# Binder side chains at a helix-and-strand site on a NIPSNAP domain protein

The target is a NIPSNAP domain-containing protein from Stappiaceae, and the sequence used may be one domain of it.

Target sequence: MITCYIKYEIEPAKLNEFEEYARMWIPLVEKFGGTHHGYYLPHESPSDLAVCLFSFPSLADYEAYRAKSMEDADCQKAFRFAEETACIRRYDRHFLRPVT

The binder is a minibinder of 88 residues.

Starting binder sequence: GQYAGLSAEEIVEIFLKNAGPAYGYVFDLYGEAKNPKKRKRHIKQLKKIAKLLKKVAKDKSESKERRKNAKEALKVVERAIKQLERMQ

A model of the two together, with the target as the first chain:
Amino acid sequence: MITCYIKYEIEPAKLNEFEEYARMWIPLVEKFGGTHHGYYLPHESPSDLAVCLFSFPSLADYEAYRAKSMEDADCQKAFRFAEETACIRRYDRHFLRPVT
Amino acid sequence: GQYAGLSAEEIVEIFLKNAGPAYGYVFDLYGEAKNPKKRKRHIKQLKKIAKLLKKVAKDKSESKERRKNAKEALKVVERAIKQLERMQ
Repeated sequence: MITCYIKYEIEPAKLNEFEEYARMWIPLVEKFGGTHHGYYLPHESPSDLAVCLFSFPSLADYEAYRAKSMEDADCQKAFRFAEETACIRRYDRHFLRPVT
Repeated sequence: GQYAGLSAEEIVEIFLKNAGPAYGYVFDLYGEAKNPKKRKRHIKQLKKIAKLLKKVAKDKSESKERRKNAKEALKVVERAIKQLERMQ
């Protein structure tokens, strides 16, 4: 089991668009065999910070998901939405070992 | 990342078949853009891709479908270049 942690720097004026982006991705990760642990938006926090976590059985399963997502119509729609709204300034990914 | 190890020419051929993958491709590059060395490398690669896409978009010997896909992918790639250049 591997957990992907994504730290987003979002455009604060586009928080509603980022929330819509997040709602697209929760079922898409699960479509490809992942388990989504949620998106977390600012409440009492810097206004440009958002976080998500999701897991796959292995890094190989994550890489297979990424390859499939490049050509999946629903994933392409979500990537296009992010590009056109510019709600995400940048992000980074971290792969973490969960404590069980 | 996706398409790691592919040349700009190989990536362009993917986009000429279907422009949809261009959105995911540039989005992956944004996830590596905090590193200045990677950001500069991505901008250089995207500029090569844009040049090749422009050539196809203007080439009347190319099929209508390939020219249309080149124009769409070029739009995505040019926005990505601007986005990465702003991240300095």

Everything said here about structure and binding comes from computational prediction, not from measurement.

The site combines target helices, a strand and the loops between them. The helices contribute Arg66, Ala67, Met70, Phe79, Ala82 and Glu83, among others; the strand runs through Arg89, Arg90, Tyr91 and Asp92; Ala86 and Ile88 lie in loops. Greasy patches therefore sit beside strong charges of both signs.

In the starting model, the binder's helix 2 covers much of this surface. Its Phe27 fills the nonpolar centre, against the target's Tyr21, Phe79, Ala82, Ile88 and Tyr91, and its backbone hydrogen-bonds to Tyr91. Binder Tyr23 lies on target Phe79, Arg80 and Glu83, while binder Asp28 and Lys34 form salt bridges, with target Arg66 and Arg93 and with target Asp92 respectively. Helix 4 adds Arg79, Gln83 and Met87, and the loop residues Gln2 and Tyr3 reach Met70. Each mutant below is compared with the current lead, which is at first the starting design and changes only when a swap is carried forward.

## Glycine 31 to valine

The predicted affinity class for glycine 31 to valine is compromised, and severely, so the starting design remains the current lead. Glycine 31 is in the binder's helix 2, where it only grazes the target's Tyr91 and Asp92. Valine packs against Tyr91, but the backbone hydrogen bond from binder Phe27 to that same tyrosine disappears. A plausible reading is that the added bulk disturbs its neighbours where the helix runs close to the target.

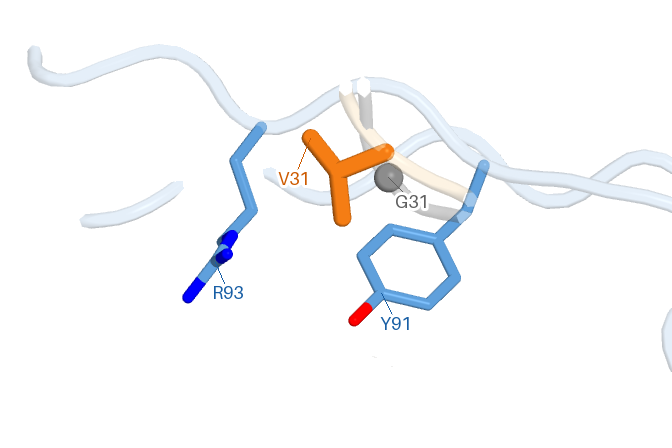
Glycine 31 to valine in close-up, with the old side chain in gray, the new one in orange and the target's Tyr91 and Arg93 in blue. Here and below, any dashes link polar atoms that lie close in one sampled model; the text counts only contacts that most of the models share.

## Tyrosine 30 to leucine

Carrying tyrosine 30 to leucine, the binder is probably a much stronger binder than the current lead, and the swap is carried forward. In helix 2, binder Tyr30 hydrogen-bonds to the target's Glu83 and packs on its Tyr91. Leucine gives up the hydrogen bond and packs on target Arg90 and Tyr91 instead. The gain may come from exchanging a polar contact for nonpolar packing along the strand, though the contacts alone hardly account for its size.

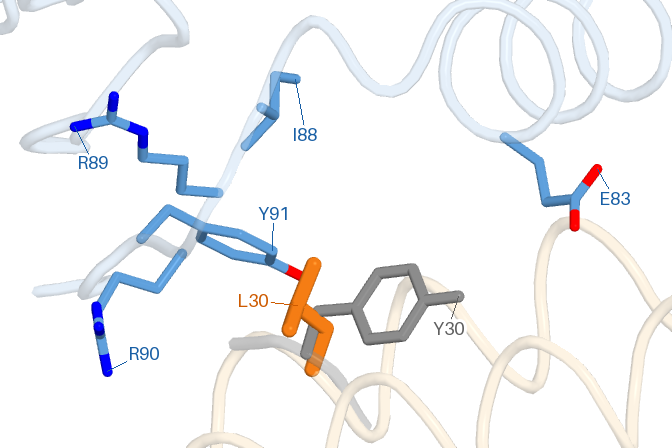
Tyrosine 30 to leucine in close-up, with the target's Glu83, Ile88, Arg89, Arg90 and Tyr91.

## Tyrosine 23 to methionine

Tyrosine 23 to methionine in the binder, when compared with the current lead, is predicted to produce far looser binding, and it is dropped. Binder Tyr23, also in helix 2, packs on the target's Phe79, Arg80 and Glu83. With methionine, the prediction no longer settles on a trustworthy arrangement, so no new contacts can be described. Methionine is nonpolar and flexible, and it lacks both the ring and the hydroxyl; this mixed aromatic and charged patch probably misses at least one of them.

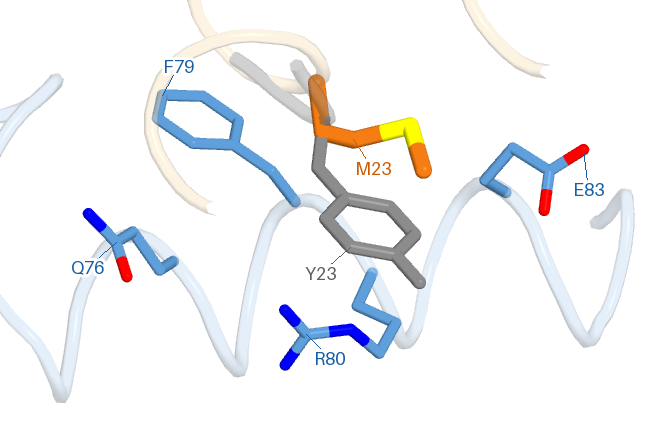
Tyrosine 23 to methionine in close-up, with the target's Gln76, Phe79, Arg80 and Glu83.

## Valine 76 to leucine

Predicted binding to the target, given valine 76 to leucine, drops sharply, and the current lead stands. Valine 76 is in the binder's helix 4, at the edge of the interface, with only slight contact to the target's Glu83. Leucine packs on Glu83 more fully, and binder Arg79 gains a hydrogen bond to that residue's backbone. Against this, binder Gln83 loses its hydrogen bond to the backbone of target Arg89. The larger nonpolar side chain probably has little to offer an acidic residue, and the lost bond may add to the cost.

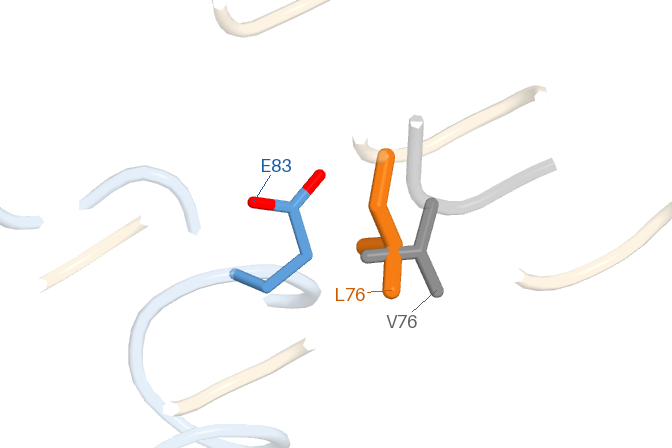
Valine 76 to leucine in close-up, with the target's Glu83.

## Proline 21 to aspartate

The predicted affinity class for proline 21 to aspartate is badly compromised, and the swap is not kept. Proline 21 sits in helix 2 of the binder and makes light contact with the target's Met70, Glu71 and Gln76. The aspartate mutant yields no pose that can be trusted, so its contacts remain unknown. The chemistry suggests a reason: aspartate brings a negative charge towards a greasy methionine and an acidic glutamate, neither of which should welcome it.

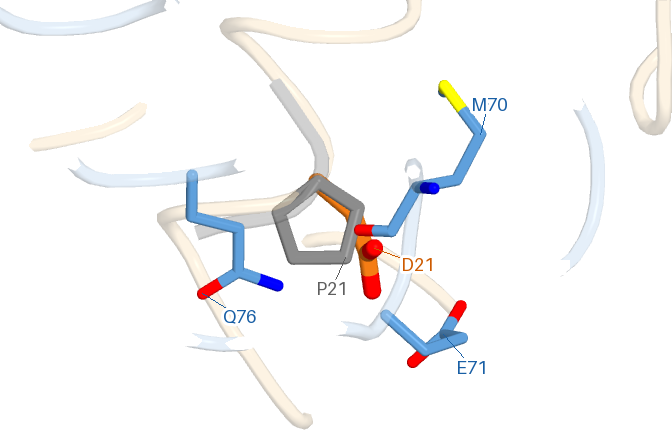
Proline 21 to aspartate in close-up, the mutant laid onto the earlier design's pose, with the target's Met70, Glu71 and Gln76.

## Leucine 30 to phenylalanine

Carrying leucine 30 to phenylalanine, the binder is probably a much weaker binder than the current lead, which keeps its leucine. That leucine packs on the target's Arg90 and Tyr91. Phenylalanine keeps only a faint contact with Tyr91, and the whole binder shifts in its predicted placement. The bulkier ring is perhaps not accommodated in the existing arrangement, so being nonpolar is not enough at this position.

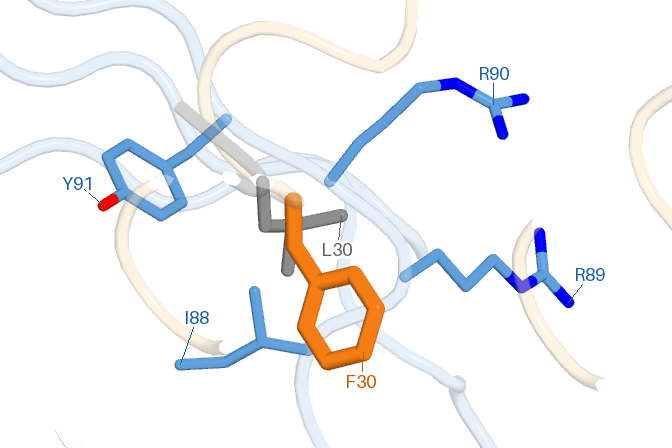
Leucine 30 to phenylalanine in close-up, with the target's Ile88, Arg89, Arg90 and Tyr91.

## Phenylalanine 27 to tryptophan

Phenylalanine 27 to tryptophan in the binder, when compared with the current lead, is predicted to produce much looser binding, and it is set aside. Phe27 is the central aromatic residue of helix 2. Tryptophan still packs on the target's Phe79, Ala82, Ile88 and Tyr91, and the backbone hydrogen bond to Tyr91 survives. The losses lie elsewhere: binder Lys34 exchanges its salt bridge with target Asp92 for a hydrogen bond to target His94, and binder Gln83 loses its hydrogen bond to the backbone of target Arg89. The larger side chain probably fits only by displacing its surroundings.

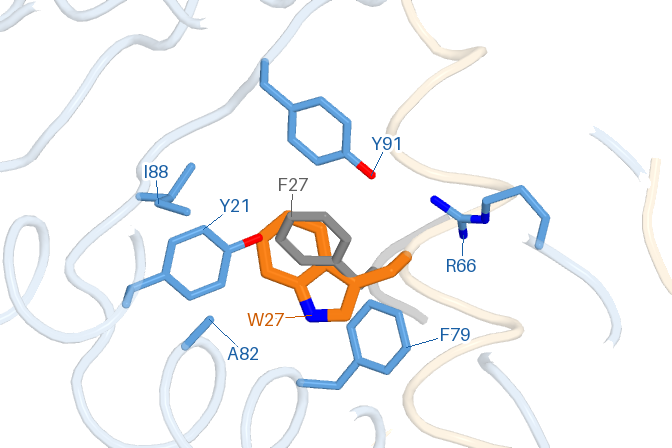
Phenylalanine 27 to tryptophan in close-up, with the target's Tyr21, Arg66, Phe79, Ala82, Ile88 and Tyr91.

## Tyrosine 3 to phenylalanine

Predicted binding to the target, given tyrosine 3 to phenylalanine, drops, and the current lead is unchanged. Tyr3 is in a loop near the start of the binder and packs on the target's Met70. Phenylalanine does the same, and binder Asp28 now touches Met70 as well, while binder Gln2 loses its packing on target Arg66. The swap itself removes only a hydroxyl. No contact shows what that group was doing, so the cause stays open.

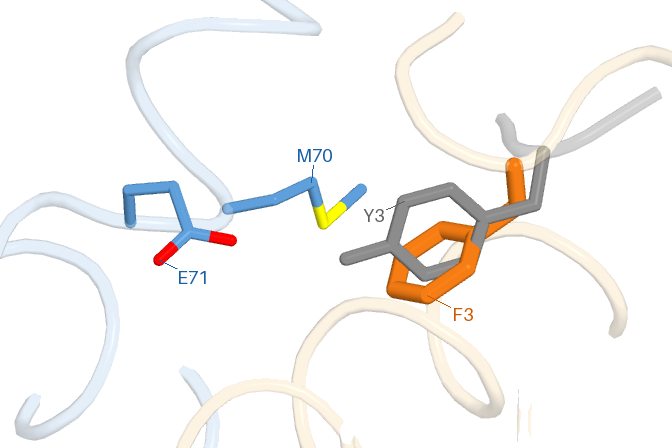
Tyrosine 3 to phenylalanine in close-up, with the target's Met70 and Glu71.

## Tyrosine 23 to phenylalanine

The predicted affinity class for tyrosine 23 to phenylalanine is compromised, and tyrosine stays. The ring is retained, and so are the contacts with the target's Phe79, Arg80 and Glu83. Only the hydroxyl has gone, which suggests that some polarity is useful beside these charged residues. The listed contacts do not show how, since they are the same before and after.

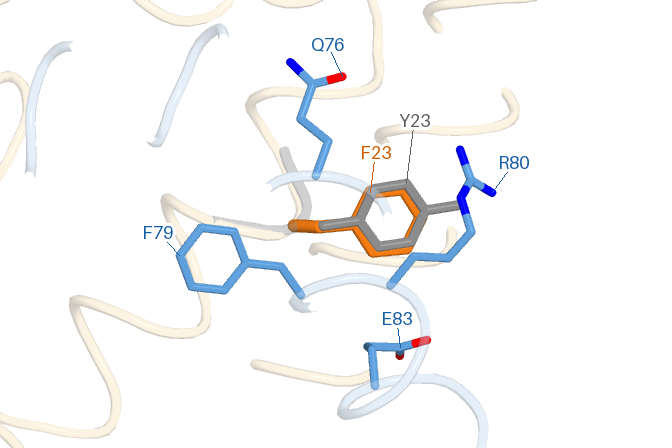
Tyrosine 23 to phenylalanine in close-up, with the target's Gln76, Phe79, Arg80 and Glu83.

## Tyrosine 3 to glutamine

Carrying tyrosine 3 to glutamine, the binder is probably a weaker binder than the current lead, and the swap is not adopted. The tyrosine's packing on the target's Met70 dwindles to a slight touch. Binder Gln2 also loses its contact with Met70, while binder Asp28 gains one. Glutamine is polar and has no ring, so it is probably a poorer partner for a nonpolar methionine.

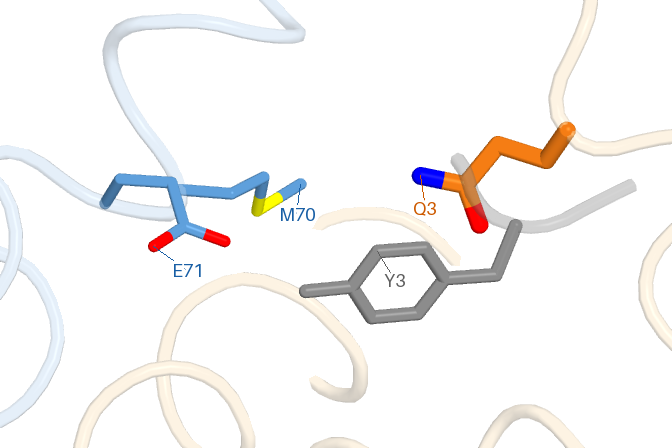
Tyrosine 3 to glutamine in close-up, with the target's Met70 and Glu71.

## Glycine 31 to valine, beside leucine 30

Glycine 31 to valine in the binder, when compared with the current lead, is predicted to produce looser binding, and glycine is kept. This is the earlier swap made again, now with leucine at position 30. Valine packs on the target's Tyr91 and Arg93, and binder residues 30 and 32 gain backbone hydrogen bonds with Tyr91. However, binder Lys34 loses its packing on target Asp92, and binder Glu32 ends up near that aspartate, negative beside negative. As before, extra bulk at position 31 seems to cost more through its neighbours than it earns directly.

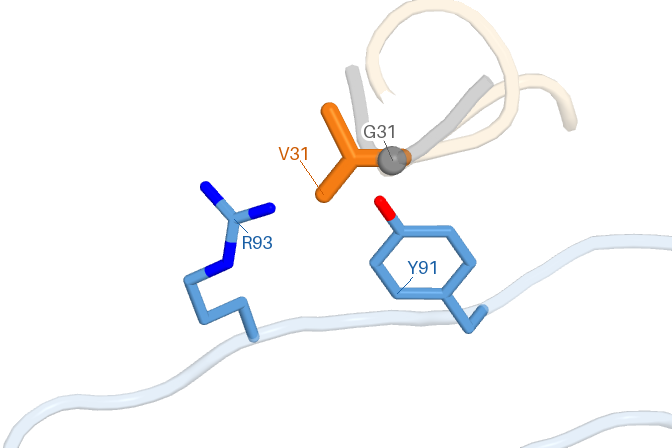
Glycine 31 to valine in the leucine 30 background, in close-up, with the target's Tyr91 and Arg93.

## Glutamine 83 to arginine

Predicted binding to the target, given glutamine 83 to arginine, rises, and the mutant becomes the current lead. Position 83 is in the binder's helix 4. The glutamine side chain hydrogen-bonds to the backbone of the target's Arg89, whereas the arginine side chain hydrogen-bonds to the backbone of target Ile88. One hydrogen bond replaces another, so the contacts do not fully explain the gain. Arginine's positive charge in the neighbourhood of the target's acidic Glu83 may contribute.

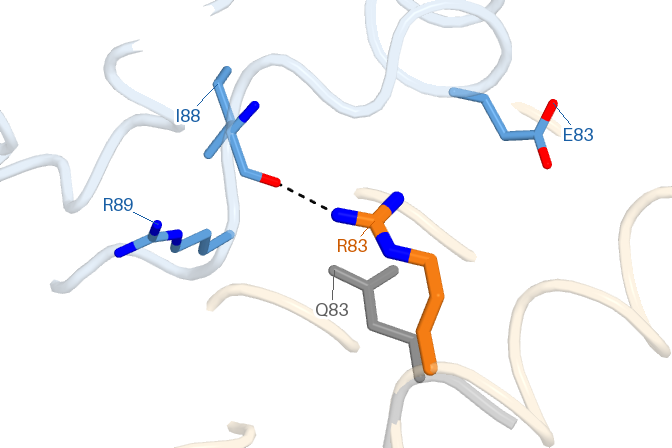
Glutamine 83 to arginine in close-up, with the target's Glu83, Ile88 and Arg89.

## Arginine 83 to tyrosine

The predicted affinity class for arginine 83 to tyrosine is severely compromised, and arginine is retained. The lead's hydrogen bond to the backbone of target Ile88 has no visible replacement, because the tyrosine mutant gives no reliable pose to read. Tyrosine has a hydroxyl but no positive charge, and it is more rigid than arginine. Either difference could matter here.

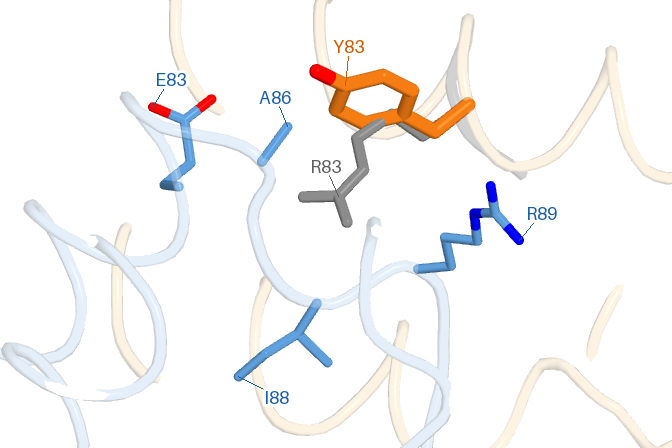
Arginine 83 to tyrosine in close-up, the mutant laid onto the earlier design's pose, with the target's Glu83, Ala86, Ile88 and Arg89.

## Arginine 79 to leucine

Carrying arginine 79 to leucine, the binder is probably a weaker binder than the current lead, and the swap goes no further. Arg79, in helix 4 of the binder, forms a salt bridge with the target's Glu83. Leucine still packs on that glutamate but cannot pair with its charge. The loss of opposite charges in contact is the likeliest reason for the decline.

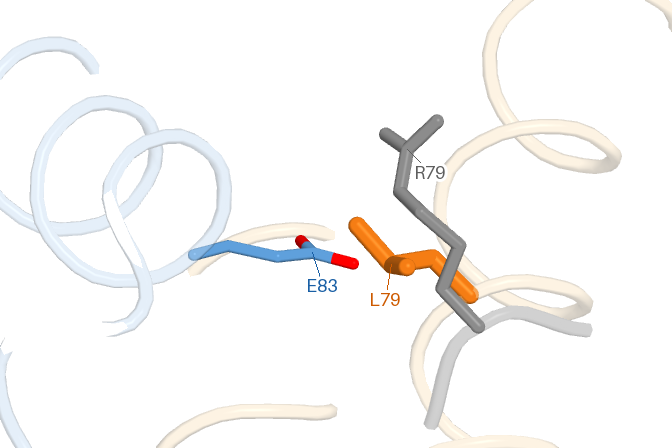
Arginine 79 to leucine in close-up, with the target's Glu83.

## Phenylalanine 27 to proline

Phenylalanine 27 to proline in the binder, when compared with the current lead, is predicted to produce far looser binding, and phenylalanine stays. In the lead, Phe27 packs on the target's Tyr21, Phe79, Ala82, Ile88 and Tyr91, with its backbone hydrogen-bonded to Tyr91. The proline mutant has no dependable pose. Proline lacks the aromatic ring and tends to disrupt a helix, which probably undermines the centre of the interface.

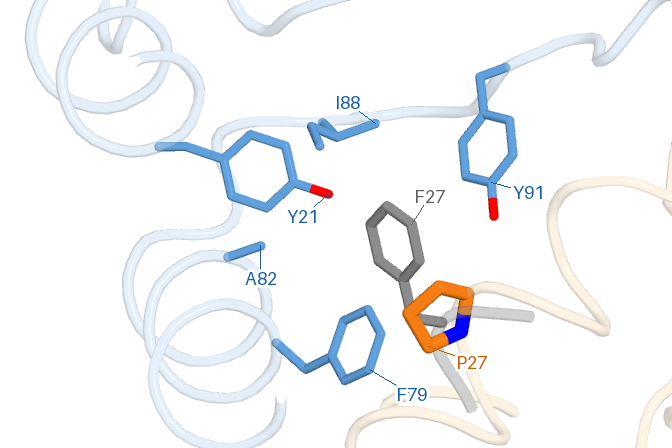
Phenylalanine 27 to proline in close-up, with the target's Tyr21, Phe79, Ala82, Ile88 and Tyr91.

## Leucine 30 to tyrosine

Predicted binding to the target, given leucine 30 to tyrosine, stays about level, and the current lead keeps leucine. The swap restores the starting residue, now alongside arginine 83. Tyrosine regains its hydrogen bond to the target's Glu83, adds a backbone hydrogen bond with target Tyr91 and still packs on that residue, but loses leucine's packing on target Arg89 and Arg90. Binder Arg83 gains a salt bridge with Glu83, while binder Lys34 and Arg39 come near the target's like-charged Lys7 and Arg90. These gains and losses may roughly cancel. Leucine's earlier advantage thus appears to depend on the surrounding sequence.

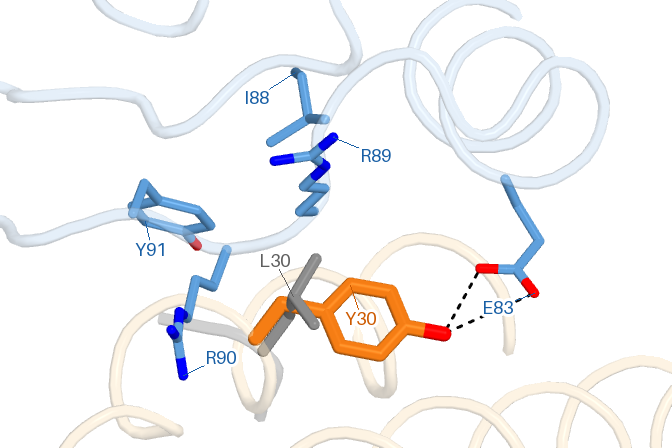
Leucine 30 to tyrosine in close-up, with the target's Glu83, Ile88, Arg89, Arg90 and Tyr91.

## Proline 21 to isoleucine

The predicted affinity class for proline 21 to isoleucine is improved, and the swap is carried forward. Proline's light contact with the target's Met70, Glu71 and Gln76 becomes firm packing on Met70 and Glu71. Binder Asn18 gains a hydrogen bond to Gln76, although binder Gln2 loses its packing on target Arg66 and Met70. A larger nonpolar side chain probably suits the methionine, and that seems to outweigh the loss.

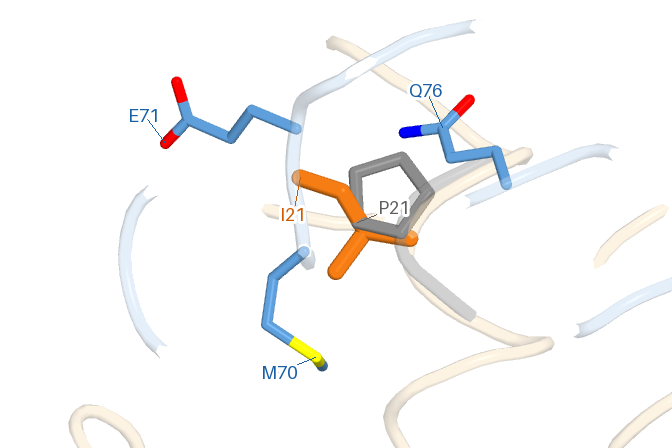
Proline 21 to isoleucine in close-up, with the target's Met70, Glu71 and Gln76.

## The resulting design

The best design overall combines leucine 30, arginine 83 and isoleucine 21, and it is predicted to bind far better than the starting design.

Final binder sequence: GQYAGLSAEEIVEIFLKNAGIAYGYVFDLLGEAKNPKKRKRHIKQLKKIAKLLKKVAKDKSESKERRKNAKEALKVVERAIKRLERMQ

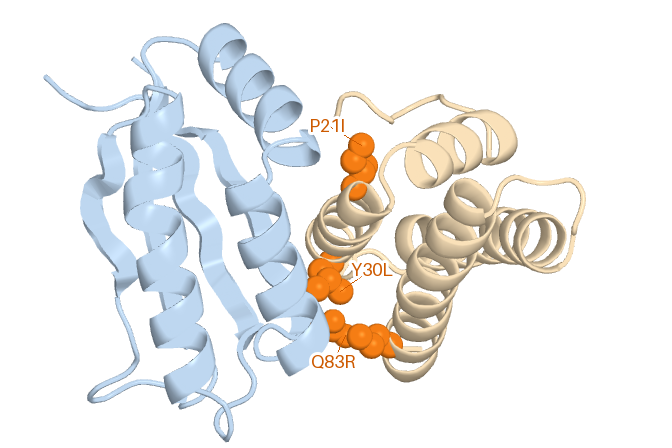
The whole final complex, with the target in pale blue, the binder in pale orange and the side chains that differ from the start as orange spheres.

## What this target wants from a binder

The predictions favor a binder whose helix 2 lays an aromatic centre against the target's nonpolar pocket. Phenylalanine at position 27 fills that role; neither the larger tryptophan nor proline replaces it. Position 23 favors tyrosine, with both its ring and its hydroxyl, beside target Phe79, Arg80 and Glu83. Tyrosine is also favored at position 3, against Met70, though the value of its hydroxyl there is unexplained.

Position 21 favors a nonpolar side chain that can cover Met70, and a negative charge there is best avoided. Position 30 accepts leucine, or tyrosine once arginine 83 is present, but not phenylalanine. Position 31 favors glycine in both backgrounds tried, so bulk should be kept away from it.

On helix 4, the predictions favor positive charge near target Glu83: arginine at position 79, where a salt bridge forms, and arginine at position 83, which also reaches the backbone of Ile88. Valine 76 is better left no larger. Binder Asp28 and Lys34 pair with target Arg66 and Asp92 in the final model; neither was varied, so their importance is only inferred. More broadly, extra contact at one residue is a poor guide by itself, since several swaps that gain packing are still predicted to weaken binding.